# Fitting a helical minibinder to ribosome-binding factor A

The site on ribosome-binding factor A from Chloroflexota posed a problem of mixed chemistry. A binder had to accommodate an arginine-rich helix while covering exposed nonpolar side chains on another helix and on nearby loops.

Target sequence: MAVPTRRQRRVNAVIRQALSELLQRDVADPRIGFATVTDVDTTSDLRQAHVYVSFLGTPEEQKEGLTALRKATSYLRRQLADMVYLRYVPELFIHLDESTERGLRIDRILDDLAISPEQEEE

Starting binder, 94 residues: SRELRRLRREFRRLFRQHMLYEAAYVIQERLMIKVDTELDEAEAKGGKAAEKRIKALEKILKKVLKKMRKILKAQHKVFEKMRKVFLKIRKLEQ

Computed backbone of the complex, before any changes:
Amino acid sequence: MAVPTRRQRRVNAVIRQALSELLQRDVADPRIGFATVTDVDTTSDLRQAHVYVSFLGTPEEQKEGLTALRKATSYLRRQLADMVYLRYVPELFIHLDESTERGLRIDRILDDLAISPEQEEE
Amino acid sequence: SRELRRLRREFRRLFRQHMLYEAAYVIQERLMIKVDTELDEAEAKGGKAAEKRIKALEKILKKVLKKMRKILKAQHKVFEKMRKVFLKIRKLEQ
Repeated sequence: MAVPTRRQRRVNAVIRQALSELLQRDVADPRIGFATVTDVDTTSDLRQAHVYVSFLGTPEEQKEGLTALRKATSYLRRQLADMVYLRYVPELFIHLDESTERGLRIDRILDDLAISPEQEEE
Repeated sequence: SRELRRLRREFRRLFRQHMLYEAAYVIQERLMIKVDTELDEAEAKGGKAAEKRIKALEKILKKVLKKMRKILKAQHKVFEKMRKVFLKIRKLEQ
């Protein structure tokens, strides 16, 4: 599993926070319902953003919300372009968060910090 | 109904709690980004003084990340409680 670069971490945070705001105020599709952006994972070239979302409701309602949110990605990307100061606004790919993806990413960063060999040589 | 009003009050309480954890996470996330920026600057400078500063910054980063992880664990528990209450409300609203 790849550890995000510091540049990716900055872009991930900016996009996650902007999308969270958009989902609270601008998305009126009732099938989406209450949705939370739990994590954003950009590719190293910063051209694609994998967005992880959790929904309230039954598994069937979650699937319906995911389908509706995926249909709204072009709208969300246009709105992001007005909200974030990025040279290129990445293309969005929406996934259901079935685990704590944001937590797992933090764990990978922590593990990478803990195994730095130059610290142990001293 | 009285049960429905009780469940709606509980959902609002949990929603507020979830938002408070999100705000706390964002504060730590901002600190992480600041430390990342300082690490980039120290690495660009180089030298023995930069190496000492990098080690100090990495210790700070580790503490910030651990706090972010703790907040996320608490927030997830609140979210699962929200889901349970939400489903009960939906069932009663049929």

The binder's first helix ran past target Arg6, Arg9, Arg10 and Arg16. Its second lay along target Ile106 to Leu113 and continued to target Phe34 and Leu56. All structures and binding effects here, however plausible, were computed and never measured. Each step was compared with the parent sequence, the best design up to that point.

## 1. His76 to Thr

Binder His76, in the second helix, rested against target Thr100. When the Thr variant was assessed, it was predicted to bind about as strongly as the parent sequence, which was kept.

Thr76 only grazed Thr100. Elsewhere, binder Arg30 gained a hydrogen bond to target Gln17, while binder Asp40 and Met68 lost contact with target Arg10 and Ile106, respectively. The histidine's packing apparently mattered little.

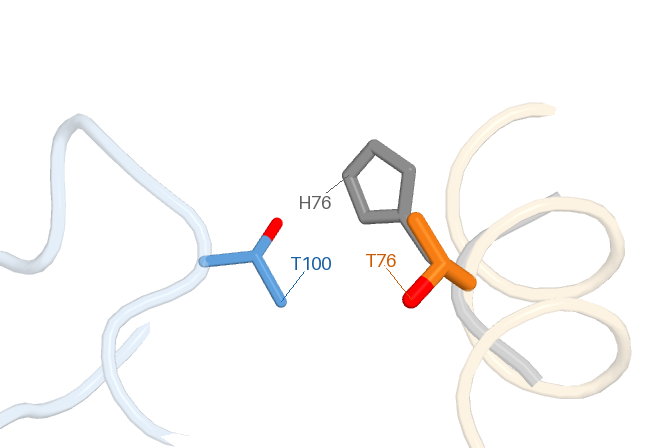
His76 to Thr beside target Thr100, with the old side chain gray, the new one orange and target residues blue. The close-ups each come from a single predicted structure, whose polar contacts are dashed; the text follows the consensus of the predictions, so the two can differ.

## 2. Lys62 to Ile

Binder Lys62, in the second helix, packed against target Leu110. Relative to the parent sequence, the mutation to Ile strengthened the predicted association, and this variant became the new parent.

Ile62 kept the Leu110 contact and also reached target Leu113. A fully nonpolar side chain probably covered these leucines better than one ending in a charge that needs water.

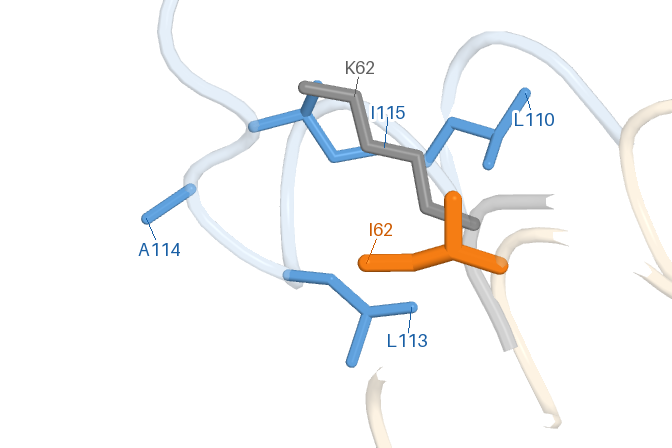
Lys62 to Ile with target Leu110, Leu113, Ala114 and Ile115.

## 3. Lys66 to Asn

One turn along, binder Lys66 also leaned on target Leu110. Binding was evaluated for the mutation to Asn, which hurt it in the prediction and was not retained.

Asn66 scarcely reached the leucine. Lysine's long hydrocarbon stem can serve as a packing surface, and the short, polar asparagine probably could not replace it.

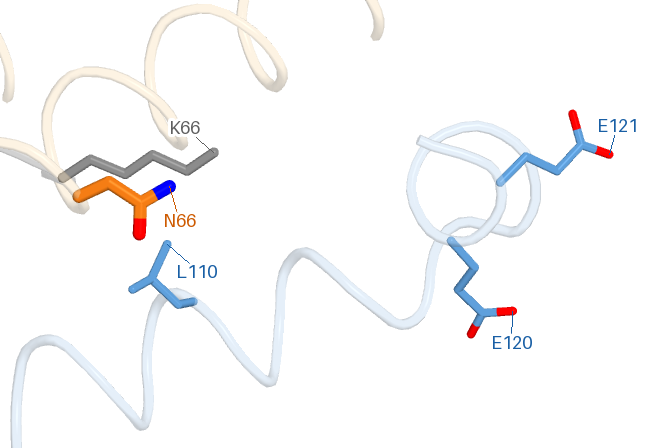
Lys66 to Asn with target Leu110, Glu120 and Glu121.

## 4. Phe79 to Val

Binder Phe79, in the second helix, lay across target Thr36, Ser54, Phe55 and Leu56. Carrying Val there, the binder was impaired in predicted binding relative to the parent sequence, which stayed in place.

Val79 merely brushed Leu56, and binder Leu87 lost its contact with target Thr58. Valine was probably too short to reach the target's strands, and its branching near the backbone also suits a helix poorly.

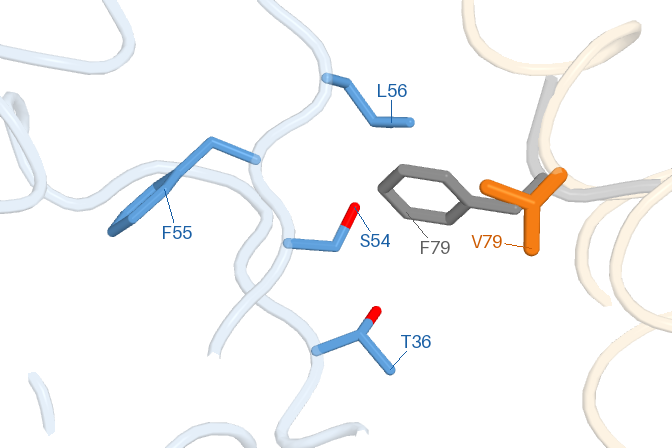
Phe79 to Val with target Thr36, Ser54, Phe55 and Leu56.

## 5. Glu29 to Lys

Binder Glu29, in the first helix, packed on target Ala13, formed a salt bridge with target Arg16 and hydrogen-bonded to target Gln17. On assessment, the Lys variant was predicted to bind far less strongly than the parent sequence and was dropped.

Lys29 still touched Ala13 and paired with target Asp39, but the Arg16 and Gln17 interactions vanished, as did the packing of binder Val26 on Gln17. The new salt bridge evidently could not make up for them, probably because the reversal also put a positive charge on an arginine-rich face.

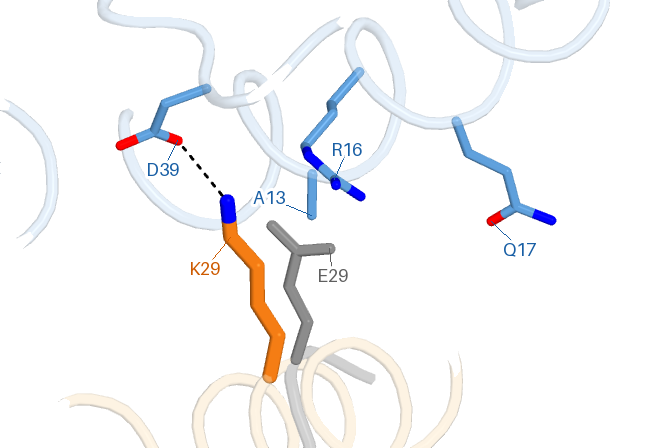
Glu29 to Lys with target Ala13, Arg16, Gln17 and Asp39.

## 6. Phe86 to Leu

Binder Phe86, late in the second helix, covered target Leu56 and Gly57. Relative to the parent sequence, Leu did not appreciably alter the modelled association, so Phe stayed.

Leu86 held on to Leu56 but not Gly57, and binder His18 gained contact with target Phe34. An aromatic ring seemed unnecessary at this loop.

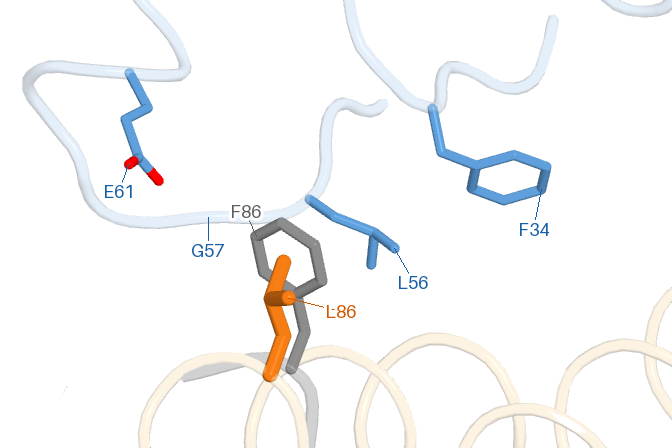
Phe86 to Leu with target Phe34, Leu56, Gly57 and Glu61.

## 7. Tyr25 to Met, Arg30 to Asn and Met32 to Gln

In the binder's first helix, Tyr25 packed on target Arg16, Arg30 hydrogen-bonded to target Gln17, and Met32 lay against target Arg9. Evaluated together, the three mutations helped predicted binding, and all were carried into the new parent sequence.

Met25 packed on target Arg102, Asn30 kept the Gln17 bond, and Gln32 added a hydrogen bond to the backbone of Arg9 while still packing on it. Binder Glu29 gained a salt bridge to Arg102, and binder His18 and Asp36 gained packing on target Thr36 and Arg10, respectively. The added polar interactions and the removal of a positive charge near the target's arginines could both have contributed, but no mutation was tested alone.

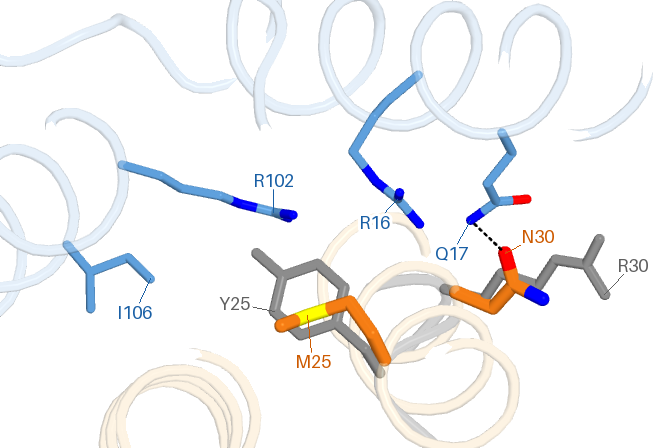
Tyr25 to Met and Arg30 to Asn with target Arg16, Gln17, Arg102 and Ile106.

## 8. Glu51 to Phe

Binder Glu51, in the second helix, had no lasting contact with the target. Carrying Phe, the binder was essentially unchanged in predicted binding, and the parent sequence was kept.

Phe51 found no steady partner either, so its added nonpolar surface presumably had nothing to cover.

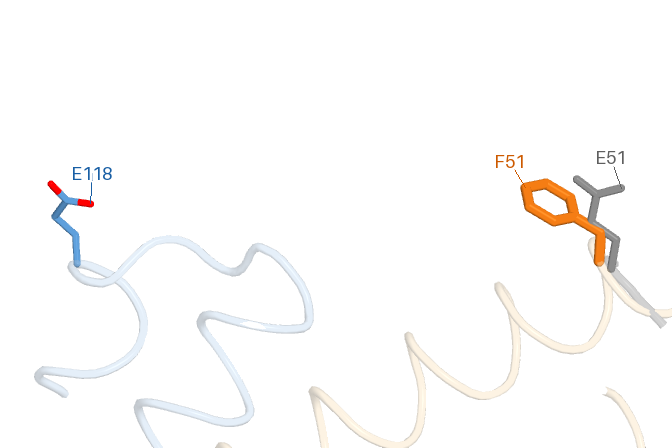
Glu51 to Phe with target Glu118.

## 9. Phe11 to Asn, Glu51 to Asp and Ile62 to Phe

Binder Phe11, in the first helix, touched target Leu56, binder Glu51 had no steady partner, and binder Ile62 packed on target Leu110 and Leu113. The triple variant was computed to bind about as strongly as the parent sequence and was not adopted.

Asn11 let go of Leu56, Asp51 remained unengaged, and Phe62 covered both leucines. Position 62 appeared to accept either nonpolar shape, although opposing effects among the mutations could not be excluded.

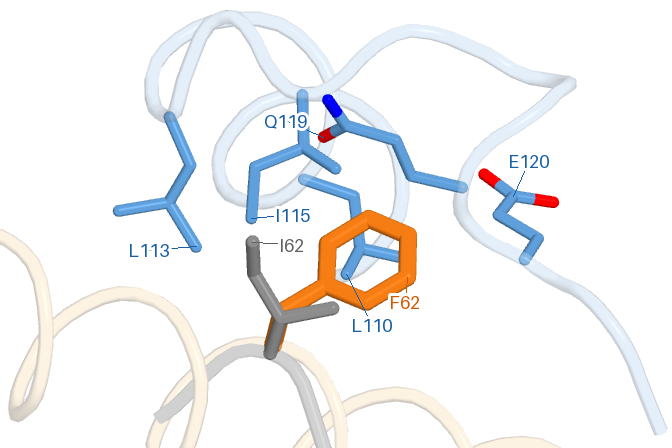
Ile62 to Phe with target Leu110, Leu113, Ile115, Gln119 and Glu120.

## 10. Asp40 to Pro

Binder Asp40, late in the first helix, formed salt bridges with target Arg6 and Arg10. Relative to the parent sequence, Pro left the predicted association much as it was, and Asp was retained.

Pro40 only packed on Arg6, while binder Asp36 replaced binder Gln32 in packing on target Arg9. The contacts did not explain why losing salt bridges and inserting a helix-breaking residue cost so little, though neighbouring binder acids may have sufficed.

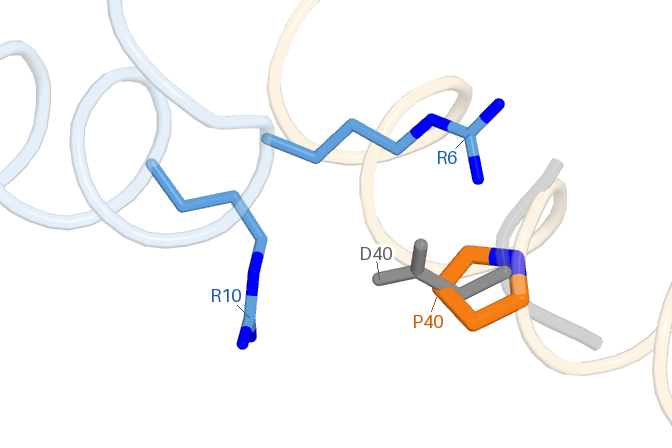
Asp40 to Pro with target Arg6 and Arg10.

## 11. Lys59 to Ala

Binder Lys59, in the second helix, made no persistent target contact. The mutation to Ala was evaluated and neither helped nor hurt predicted binding to any clear degree, leaving the parent sequence in place.

Ala59 was likewise out of contact, consistent with a position outside the interface.

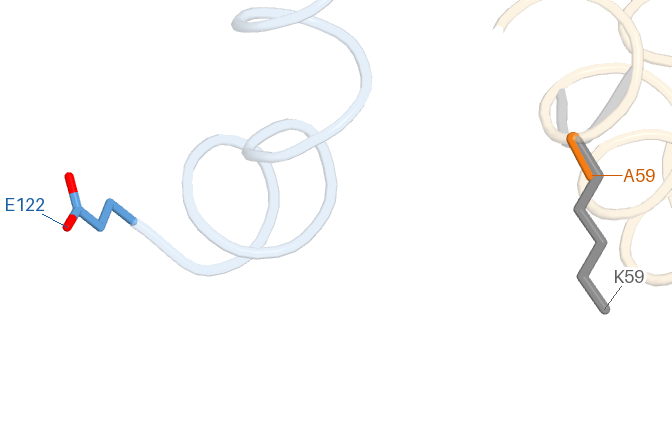
Lys59 to Ala with target Glu122.

## 12. Phe11 to Thr, Phe15 to Lys and Phe86 to Tyr

Binder Phe11 touched target Leu56, binder Phe15 touched target Phe34, and binder Phe86 covered target Leu56 and Gly57. Carrying all three mutations, the binder was about unchanged in expected binding, and none went forward.

Thr11 lost its contact, while Lys15 still packed on Phe34. Tyr86 kept the loop contacts and added packing and a hydrogen bond with target Glu61. Either gains offset losses or these positions contributed little individually.

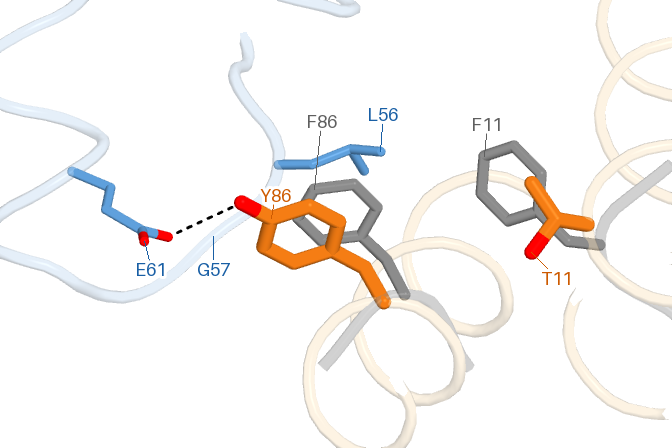
Phe86 to Tyr and Phe11 to Thr with target Leu56, Gly57 and Glu61.

## 13. Asp36 to Glu, Lys59 to Met and Leu65 to Arg

Binder Asp36, in the first helix, packed on target Arg6 and Arg10, formed a salt bridge with target Arg9 and made a backbone hydrogen bond with Arg10. Binder Lys59 had no steady partner, and binder Leu65 sat against target Ile106, Ile109 and Leu110. The combined variant was predicted to bind less strongly than the parent sequence and was set aside.

Glu36 kept Arg6 and Arg9 but lost Arg10, and Met59 stayed out of contact. Arg65 packed only on Ile109 and brought its charge close to Arg9. Binder Ile62 gained target Ile115, but binder Gln32 and Ile33 lost Arg9 and target Ala13, respectively. Poorer nonpolar packing and repulsion at position 65 were plausible causes, though inseparable from the change at 36.

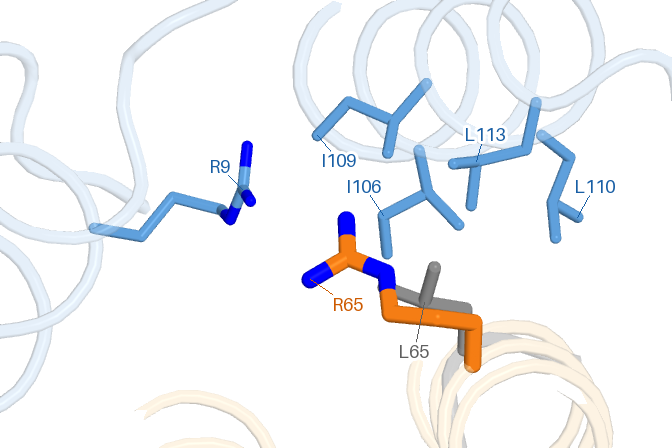
Leu65 to Arg with target Arg9, Ile106, Ile109, Leu110 and Leu113.

## 14. Phe15 to Tyr, Phe79 to Leu and Phe86 to Ile

Binder Phe15 touched target Phe34, binder Phe79 spanned target Phe34, Thr36 and Ser54 to Leu56, and binder Phe86 covered target Leu56 and Gly57. Relative to the parent sequence, these mutations did not noticeably alter the predicted association and were not kept.

Tyr15 stayed on Phe34, Leu79 retained only Thr36, and Ile86 just skimmed the loop, while binder Met82 gained Leu56. Leucine's longer reach and better helix compatibility, or compensation by Met82, might explain why this set was tolerated when Val79 was not.

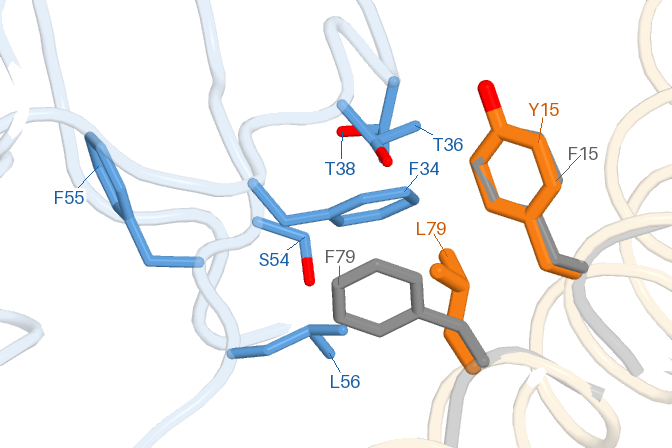
Phe79 to Leu and Phe15 to Tyr with target Phe34, Thr36, Ser54, Phe55 and Leu56.

## 15. Leu39 to Glu

Binder Leu39, in the first helix, packed on target Arg6. Binding was evaluated for the Glu variant, and the mutation was predicted to make little difference, so the parent sequence stood.

Glu39 packed on Arg6 without forming a salt bridge. Binder Asp40 gained packing on Arg6, and binder His18 lost target Thr36. With binder Asp40 and Glu43 already paired to this arginine, another acid probably had little to add.

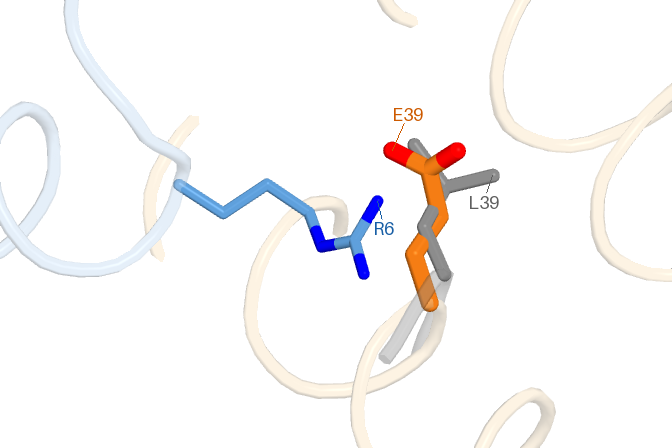
Leu39 to Glu with target Arg6.

## 16. His18 to Ile, Asp36 to Trp and Phe86 to His

Binder His18 packed on target Thr36, binder Asp36 engaged target Arg6, Arg9 and Arg10, and binder Phe86 covered target Leu56 and Gly57. Carrying these mutations, the binder was greatly impaired in predicted binding, and the parent sequence was retained.

Ile18 had no steady contact, and His86 touched only Leu56. Trp36 packed on Arg6 and Arg9 but lacked the salt bridge and backbone hydrogen bond. Binder Gln32 and Glu58 lost Arg9 and target Leu113, respectively, while binder Met82 gained Leu56. A bulky, uncharged ring among the arginines was a likely contributor, but its effect was not isolated.

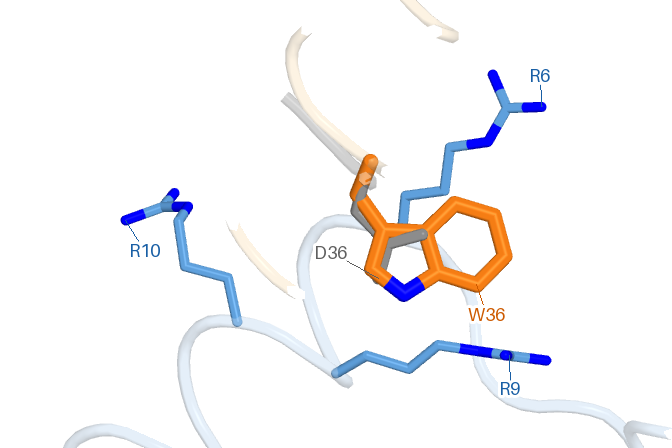
Asp36 to Trp with target Arg6, Arg9 and Arg10.

## 17. Ala50 to Gly

Binder Ala50, in the second helix, had no steady target contact. The Gly variant was predicted to bind about as strongly as the parent sequence and was not taken forward.

Gly50 also stayed clear of the target, and any added flexibility seemed not to affect the interface.

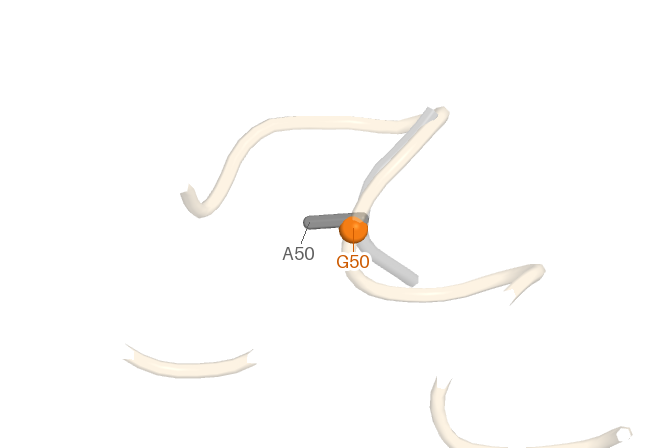
Ala50 to Gly, with no target residue near enough to be drawn.

## What the predictions favored

The best design came from step 7 and carried Tyr25 to Met, Arg30 to Asn, Met32 to Gln and Lys62 to Ile. It was predicted to bind better than the starting design, with a confidently modelled interface.

Final binder: SRELRRLRREFRRLFRQHMLYEAAMVIQENLQIKVDTELDEAEAKGGKAAEKRIKALEKILIKVLKKMRKILKAQHKVFEKMRKVFLKIRKLEQ

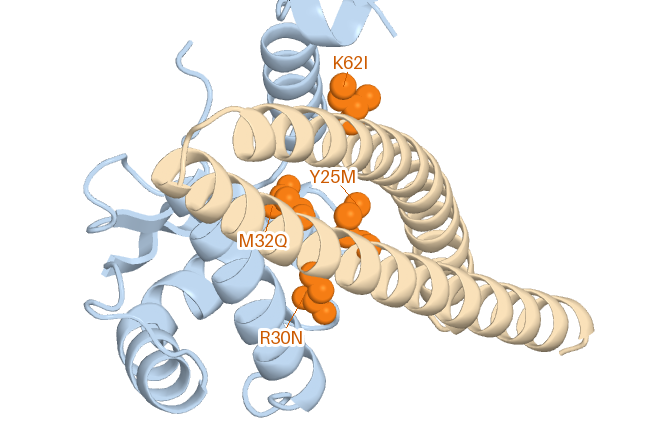
The final complex, with the target pale blue, the binder pale orange and side chains that differ from the start as orange spheres.

Along the target's arginine-rich helix, the predictions favored an acid at binder position 29, where Glu paired with target Arg16 and Arg102. They also favored Met25, Asn30 and Gln32 as a set. Binder Asp36 seemed worth preserving, although its replacements were tested only in combinations. Against target Ile106 to Leu113, the preference was for nonpolar packing: Ile or Phe at binder position 62, probably Leu at 65, and a long stem such as lysine's at 66.

Near target Thr36 and Leu56, binder position 79 favored Phe, with Leu tolerated in one combination. Binder positions 11, 15, 39, 40, 76 and 86 accepted substitutions, and 50, 51 and 59 lay outside the interface. The predictions argued against a positive charge at 29, short side chains at 66 and 79 and, less certainly, Arg at 65 or a bulky uncharged residue at 36.